# Edits to a minibinder against ribosomal protein uL5

Target, large ribosomal subunit protein uL5 from Thermoplasma volcanium: MNQMQEIIIDKVVVNIGVGQAGDRLTKAAKVLEMLTGHKPTQTLAKKSVRDFNIRKRLPIGVKVTLRKDDAVNFLNKALYVKDYKIPDYSFDKHGNAYFGISDYTDFKGMKYDPDIGIFGMDVAIVLKRRGGYRIEKRKIGKKTIPSSIRIKKDEAVEFLEKNFKVSVVR

Starting minibinder, 76 residues: EFRFLRRAAREARRNGFPDQEIRDLLRMFMFRVLYGGEDADDVLDDFIDGDDDDDSETARRVRRFFRILRRVLRNQ

Modelled complex:
Amino acid sequence: MNQMQEIIIDKVVVNIGVGQAGDRLTKAAKVLEMLTGHKPTQTLAKKSVRDFNIRKRLPIGVKVTLRKDDAVNFLNKALYVKDYKIPDYSFDKHGNAYFGISDYTDFKGMKYDPDIGIFGMDVAIVLKRRGGYRIEKRKIGKKTIPSSIRIKKDEAVEFLEKNFKVSVVR
Amino acid sequence: EFRFLRRAAREARRNGFPDQEIRDLLRMFMFRVLYGGEDADDVLDDFIDGDDDDDSETARRVRRFFRILRRVLRNQ
Repeated sequence: MNQMQEIIIDKVVVNIGVGQAGDRLTKAAKVLEMLTGHKPTQTLAKKSVRDFNIRKRLPIGVKVTLRKDDAVNFLNKALYVKDYKIPDYSFDKHGNAYFGISDYTDFKGMKYDPDIGIFGMDVAIVLKRRGGYRIEKRKIGKKTIPSSIRIKKDEAVEFLEKNFKVSVVR
Repeated sequence: EFRFLRRAAREARRNGFPDQEIRDLLRMFMFRVLYGGEDADDVLDDFIDGDDDDDSETARRVRRFFRILRRVLRNQ
């Protein structure tokens, strides 16, 4: 296999959806910072979506994007909470995988804090090929990435099973 | 707040999808549309009509779920 076709983690995105600005959004940000060690950013609605009654640029949550070792470290902790199980249907056709954690206190070392309350979170695992990383980084030809560089669902499943002890549930 | 999601969940439940599967599939959709900024119709087409030879029972269930979601969205 060409080393430039090697599958690696592009990023792990962790999001807490709140649906409103204010105190709860601030508490969600605190949870994410405690779990990841990174300051989160607000998740803004990128489009006005009439069917969702969401105005453009409305804060709808907080997120952290983790890369490299930070992504690997968090993913191992989050998968432990999920007993390393991801449903088969939670993989998309582009090699991304998704799961949710309903309660941040399920992470090791986290205790319930009544001033913060309970928050769940959504996790997205985004994979890439090593060659695709270089092309994306240079930003040349980004929208013309060949289909042979795209990651298929079966490849994503195999990657996670091999490198993160994931057991895909059918 | 998200009236569309509640309607989609109700319709999917009516069609035999368990609550956990509904939550997981809606999460995938919401990541791409609300958080990723992709067009909802493009995301639905990707899940329903993507160039995918997967003929498994799981793939058929996922396509069925997203057809329900598409129907709910179009009936607004």

The binder's helix 2 lay across the target's strands, with Phe31 on a patch around target Val13, Tyr98 and Ala124. Target loops supplied the rest of the site: one presented hydrophobic Phe52 and Ile54, and another Tyr89, Asp92, Lys93 and His94. All structures and outcomes here were computed, and none was confirmed by experiment. Each trial edited the best design so far, called the reference, and was compared with it.

## p.Arg27Asn

Arg27, in helix 2, formed a salt bridge with target Asp122 and lay against target Phe99 and Gly100. With asparagine there, the design ranked worse. Asn27 hydrogen-bonded to Asp122 but no longer reached the other residues. Although binder Arg23 took over the salt bridge, it apparently could not replace the reach of Arg27.

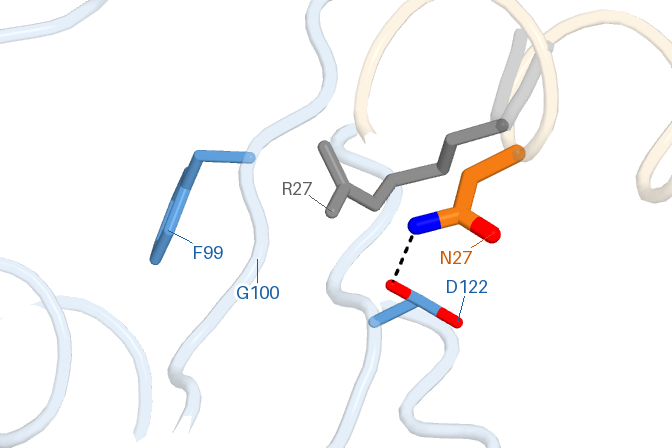
The p.Arg27Asn edit, with the old side chain in gray, the new one in orange, and target Phe99, Gly100 and Asp122 in blue. These views use one predicted model apiece and draw its polar contacts as dashes; the description keeps to bonds found in a majority of the models.

## p.Glu21Leu and p.Tyr35Arg

In helix 2, Glu21 touched target Tyr89, while Tyr35 hydrogen-bonded to target Asn15 and rested on target Thr43 and Ile60. The modelled interface deteriorated. Leu21 still met Tyr89, and Arg35 kept the hydrogen bond but left Thr43 and Ile60. Losing the ring's packing may have mattered, though the edits were not separated.

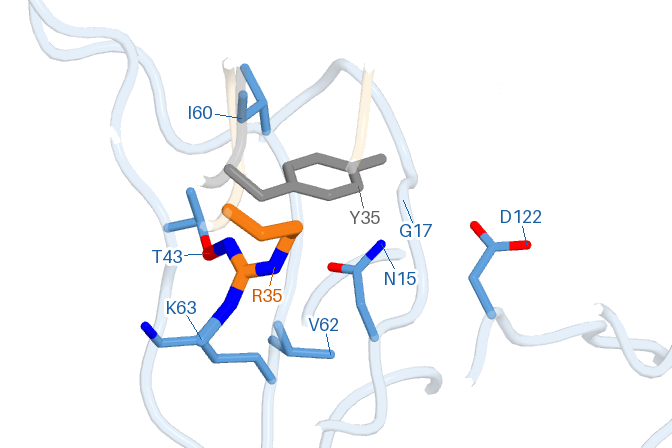
The p.Tyr35Arg edit beside target Asn15, Thr43 and Ile60.

## p.Met28Gln and p.Tyr35Phe

Met28, midway along helix 2, nestled against target Ser90, Asp92 and Tyr98, and Tyr35 had its hydrogen bond to target Asn15. This pair was predicted to impair binding severely. The binder could not be placed reliably, leaving it unclear whether the more polar glutamine or the missing hydroxyl was responsible.

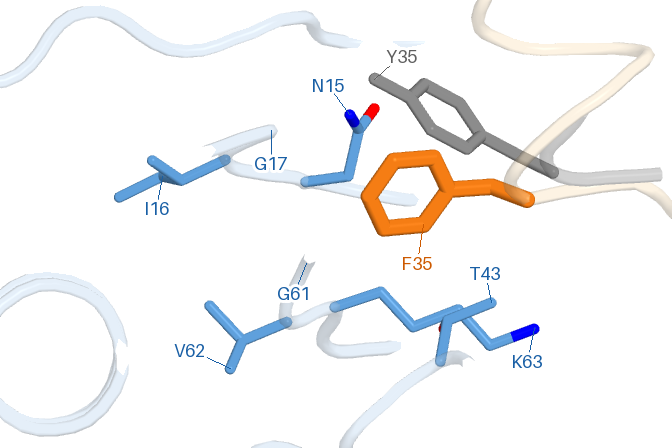
The p.Tyr35Phe edit near target Asn15, Thr43 and Lys63.

## p.Asp46Glu and p.Phe47Glu

In helix 3, Asp46 hydrogen-bonded to target His94 and had a backbone hydrogen bond with target Lys93, while Phe47 touched target Asp92. The ranking hardly moved, and the edits were not kept. Glu46 preserved the bond to His94, both glutamates contacted Lys93, and binder Asp52 gained a salt bridge to it. Acidic groups near that lysine plausibly offset the lost contacts.

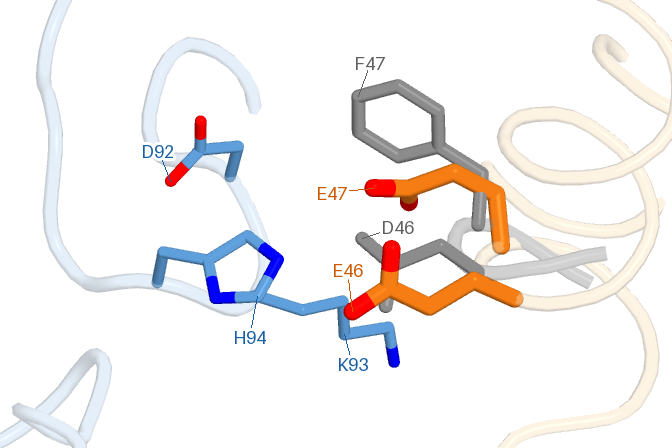
The p.Asp46Glu and p.Phe47Glu edits with target Asp92, Lys93 and His94.

## p.Glu21Met and p.Met28Phe

Glu21 leaned on target Tyr89, and Met28 on target Ser90, Asp92 and Tyr98. The variant was a poorer predicted binder. Met21 stayed on Tyr89, while Phe28 exchanged Asp92 for Tyr89, and binder Tyr35 lost its hydrogen bond to target Asn15. A rigid ring at position 28 may have shifted the helix, but neither edit was tested alone.

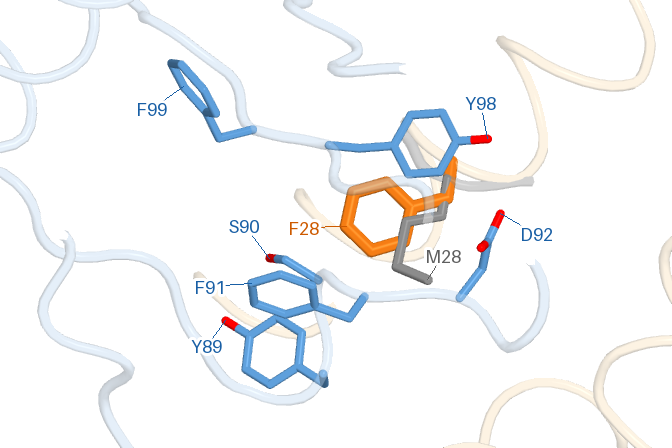
The p.Met28Phe edit among target Tyr89, Ser90, Asp92 and Tyr98.

## p.Phe2Lys and p.Glu21Lys

Phe2, in the binder's opening loop, contacted target Ile54, and Glu21 contacted target Tyr89. With lysine at both positions, the design ranked far worse. No dependable arrangement of the complex emerged. Either the loss of a hydrophobic ring or the charge reversal could have contributed.

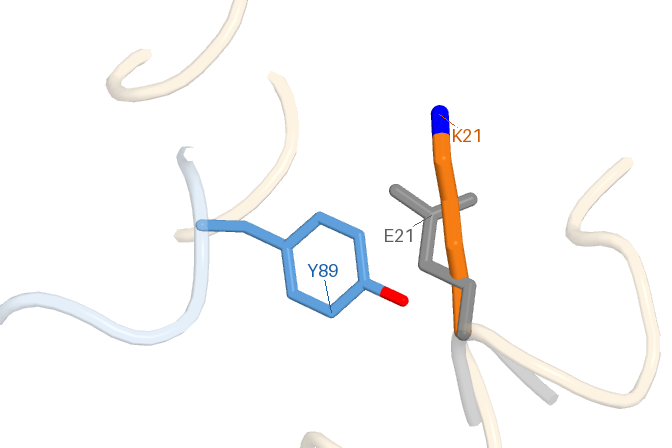
The p.Glu21Lys edit next to target Tyr89.

## p.Asp24Ile and p.Asp46Gln

Asp24, in helix 2, hydrogen-bonded to target Tyr89, as Asp46 did to target Lys93 and His94. The modelled interface deteriorated sharply, and the binder's position became uncertain. Removing both carboxylates may have loosened its hold on this target loop.

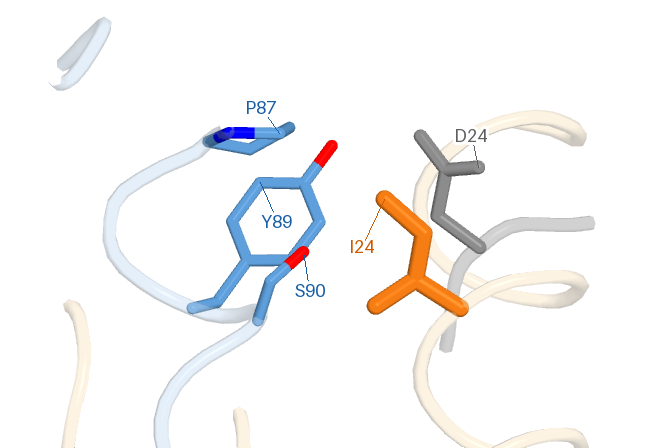
The p.Asp24Ile edit with target Pro87, Tyr89 and Ser90.

## p.Glu1His and p.Gln76Arg

At the binder's ends, Glu1 only grazed target Phe52, and Gln76 target Asp51. Predicted binding was essentially unchanged, so the reference stood. His1 found no lasting partner. Arg76 formed a salt bridge with Asp51 but also approached target Arg50, so attraction and repulsion may have cancelled.

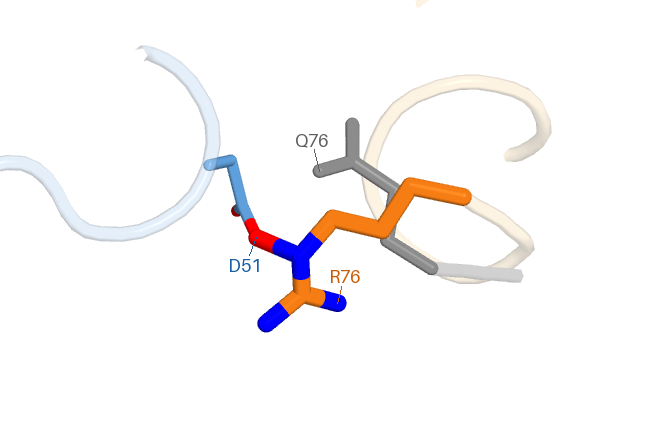
The p.Gln76Arg edit beside target Asp51.

## p.Asp24Ala and p.Asp39Trp

Asp24 lay against target Tyr89 and hydrogen-bonded to it, whereas loop residue Asp39 merely brushed target Lys47. The result was expected to be a much weaker binder. Its placement was too uncertain to read contacts from. Alanine cannot make a side-chain hydrogen bond, but the bulky tryptophan could also have been the cause.

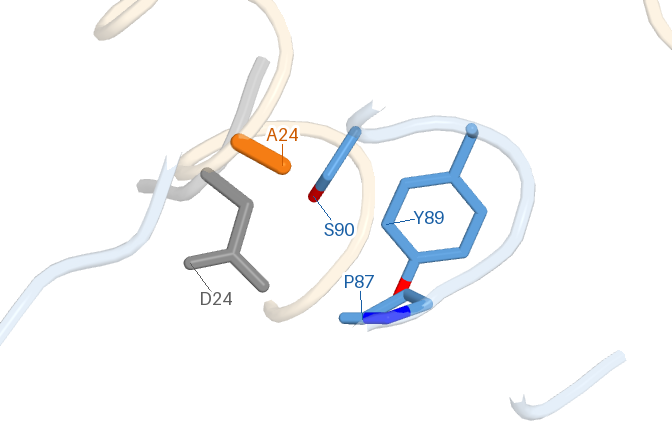
The p.Asp24Ala edit near target Pro87, Tyr89 and Ser90.

## p.Phe31Glu and p.Asp46Ile

Phe31 covered target Val13, Asn15, Tyr98, Asp122, Val123 and Ala124, and Asp46 engaged target Lys93 and His94. This trial ranked far worse and gave no trustworthy binding geometry. A carboxylate on a largely nonpolar patch beside Asp122 would probably be costly, as might the loss of a polar side chain at position 46.

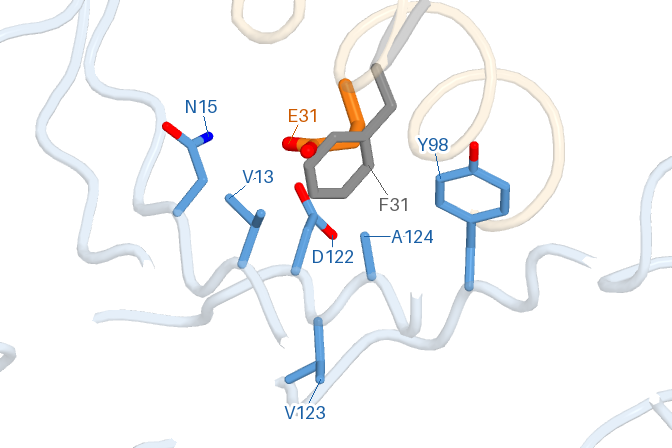
The p.Phe31Glu edit with target Val13, Tyr98, Asp122 and Ala124.

## p.Phe31Ile

Here only Phe31, the ring spanning the target's strands, was replaced. The design ranked about level with the reference and was not carried forward. Ile31 reached just target Tyr98 and Asp122, and binder Tyr35 lost its hydrogen bond to target Asn15. An aromatic ring therefore seemed dispensable at position 31.

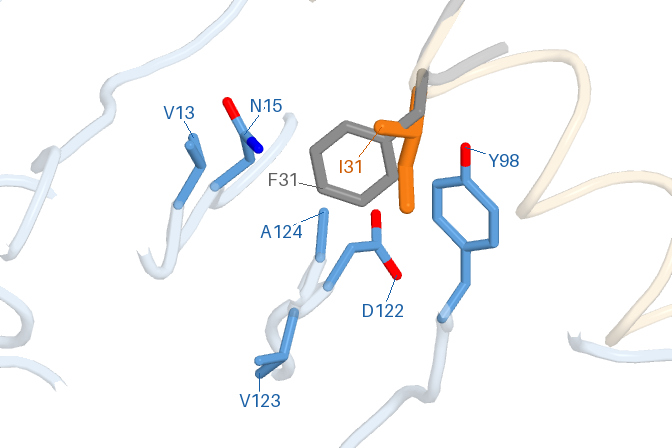
The p.Phe31Ile edit with target Val13, Asn15, Tyr98 and Asp122.

## p.Phe31Met

The same Phe31, on the patch around target Val13, Tyr98 and Ala124, became methionine. The modelled interface improved, and this design became the reference. Met31 touched the same target residues as the ring had, while binder Phe29 left target Phe52 and binder Tyr35 left target Ile60. These contacts do not explain the gain. Possibly a flexible, unbranched chain fitted more comfortably than phenylalanine or isoleucine.

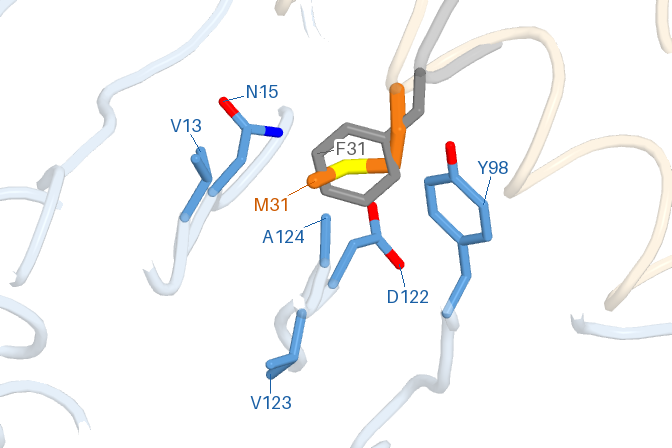
The p.Phe31Met edit among target Val13, Asn15, Tyr98, Asp122, Val123 and Ala124.

## p.Phe2Tyr and p.Asp46Pro

In the new reference, Phe2 sat against target Gly19 and Ile54, and Asp46 still bonded to target Lys93 and His94. The edits gave a far poorer predicted binder. Tyr2 only skimmed Gly19, and Pro46 touched Lys93 without either hydrogen bond. Proline may have distorted helix 3, and the added hydroxyl may have suited the nonpolar surface less well.

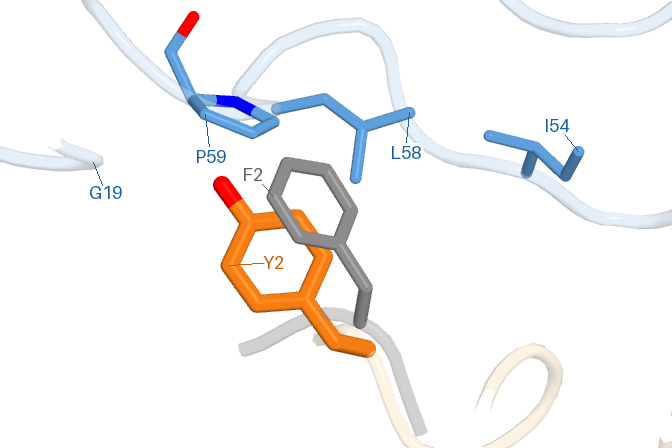
The p.Phe2Tyr edit near target Gly19, Ile54, Leu58 and Pro59.

## p.Leu25Asn

Leu25, in helix 2, rested against target Tyr89. This edit alone was predicted to impair binding greatly, and the complex could no longer be modelled with confidence. Asparagine is polar and a poor helix former, so it may have undermined the tyrosine contact, the binder's own fold, or both.

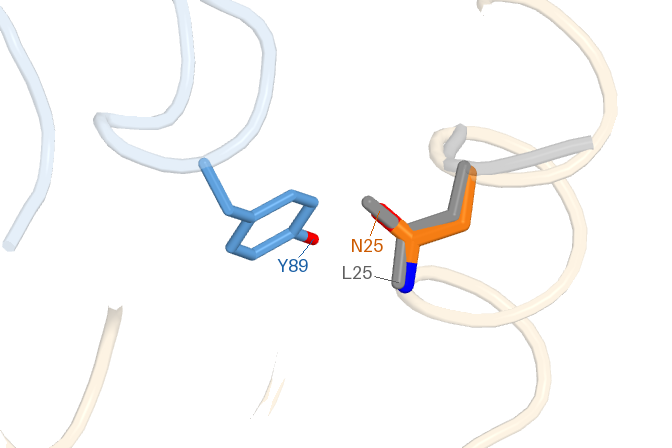
The p.Leu25Asn edit beside target Tyr89.

## p.Glu1Pro and p.Tyr35Val

In this reference, Glu1 had only marginal contact with target Gly19, and Tyr35 with target Thr43 and Lys63. The pair ranked better and was carried forward. Pro1 had no stable target contact, while Val35 settled against target Asn15 and made a backbone hydrogen bond with Lys63. Binder Phe29 also regained target Phe52. The smaller valine may have let the helix end sit closer, although a contribution from proline cannot be excluded.

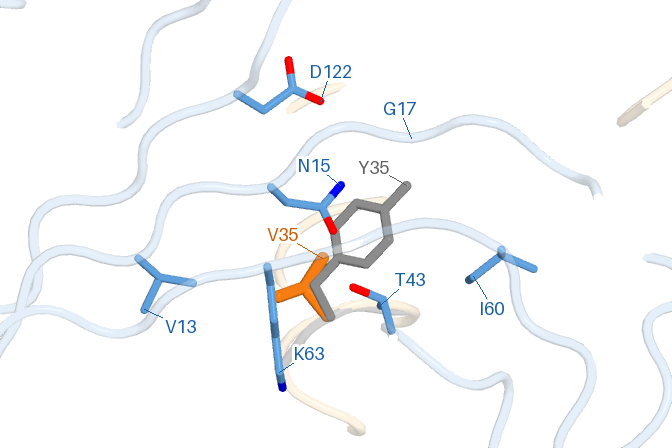
The p.Tyr35Val edit with target Asn15, Thr43 and Lys63.

## p.Glu21Met and p.Gly36Phe

Glu21 touched target Tyr89, and Gly36, at the end of helix 2, had no consistent partner. The variant was expected to be a stronger binder, and both edits were kept. Met21 remained on Tyr89, and Phe36 reached target Val13, Ala124 and Val126, while binder Met31 left target Asn15. Covering this hydrophobic surface is a likely reason for the gain, though no trial isolated either edit.

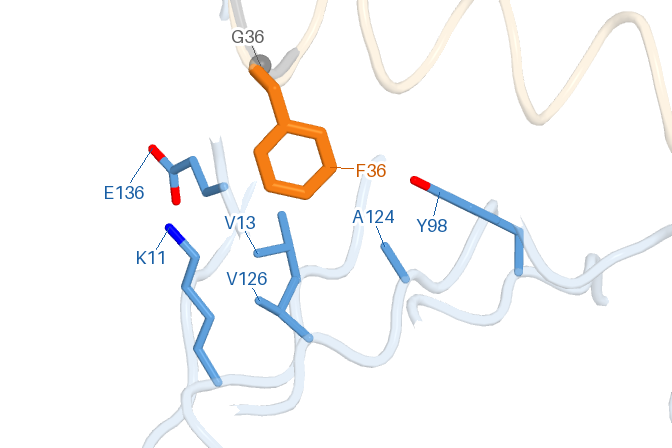
The p.Gly36Phe edit with target Val13, Ala124 and Val126.

## The final design and the target's preferences

The best design overall carried p.Glu1Pro, p.Glu21Met, p.Phe31Met, p.Tyr35Val and p.Gly36Phe. It ranked far better than the start, and its interface was predicted with confidence.

Final sequence: PFRFLRRAAREARRNGFPDQMIRDLLRMFMMRVLVFGEDADDVLDDFIDGDDDDDSETARRVRRFFRILRRVLRNQ

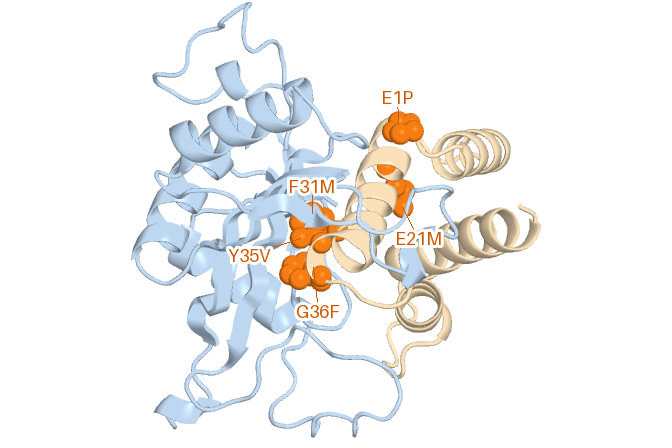
The final complex, with the target in pale blue, the binder in pale orange, and side chains that differ from the start as orange spheres.

The predictions favored a helix 2 that laid nonpolar side chains on the target's strands. Methionine was the best residue tried at position 31. A compact valine at 35 and a phenylalanine at 36 extended that surface, though each arrived with another edit. Arginine was preferred to asparagine at 27, opposite target Asp122, and both pairs that replaced Met28 lost ground.

At the loops, the favored design held target Tyr89 with hydrophobic Leu25 and hydrogen-bonding Asp24. It kept an acidic residue at 46 for target Lys93 and His94, and surrounded target Phe52 with nonpolar residues including Phe2, Phe4 and Phe29.

The predictions argued most directly against asparagine at 25 or 27. On the weaker evidence of paired edits, they also disfavored a negative charge at 31, removing the acid at 24 or 46, and more polar replacements for Phe2.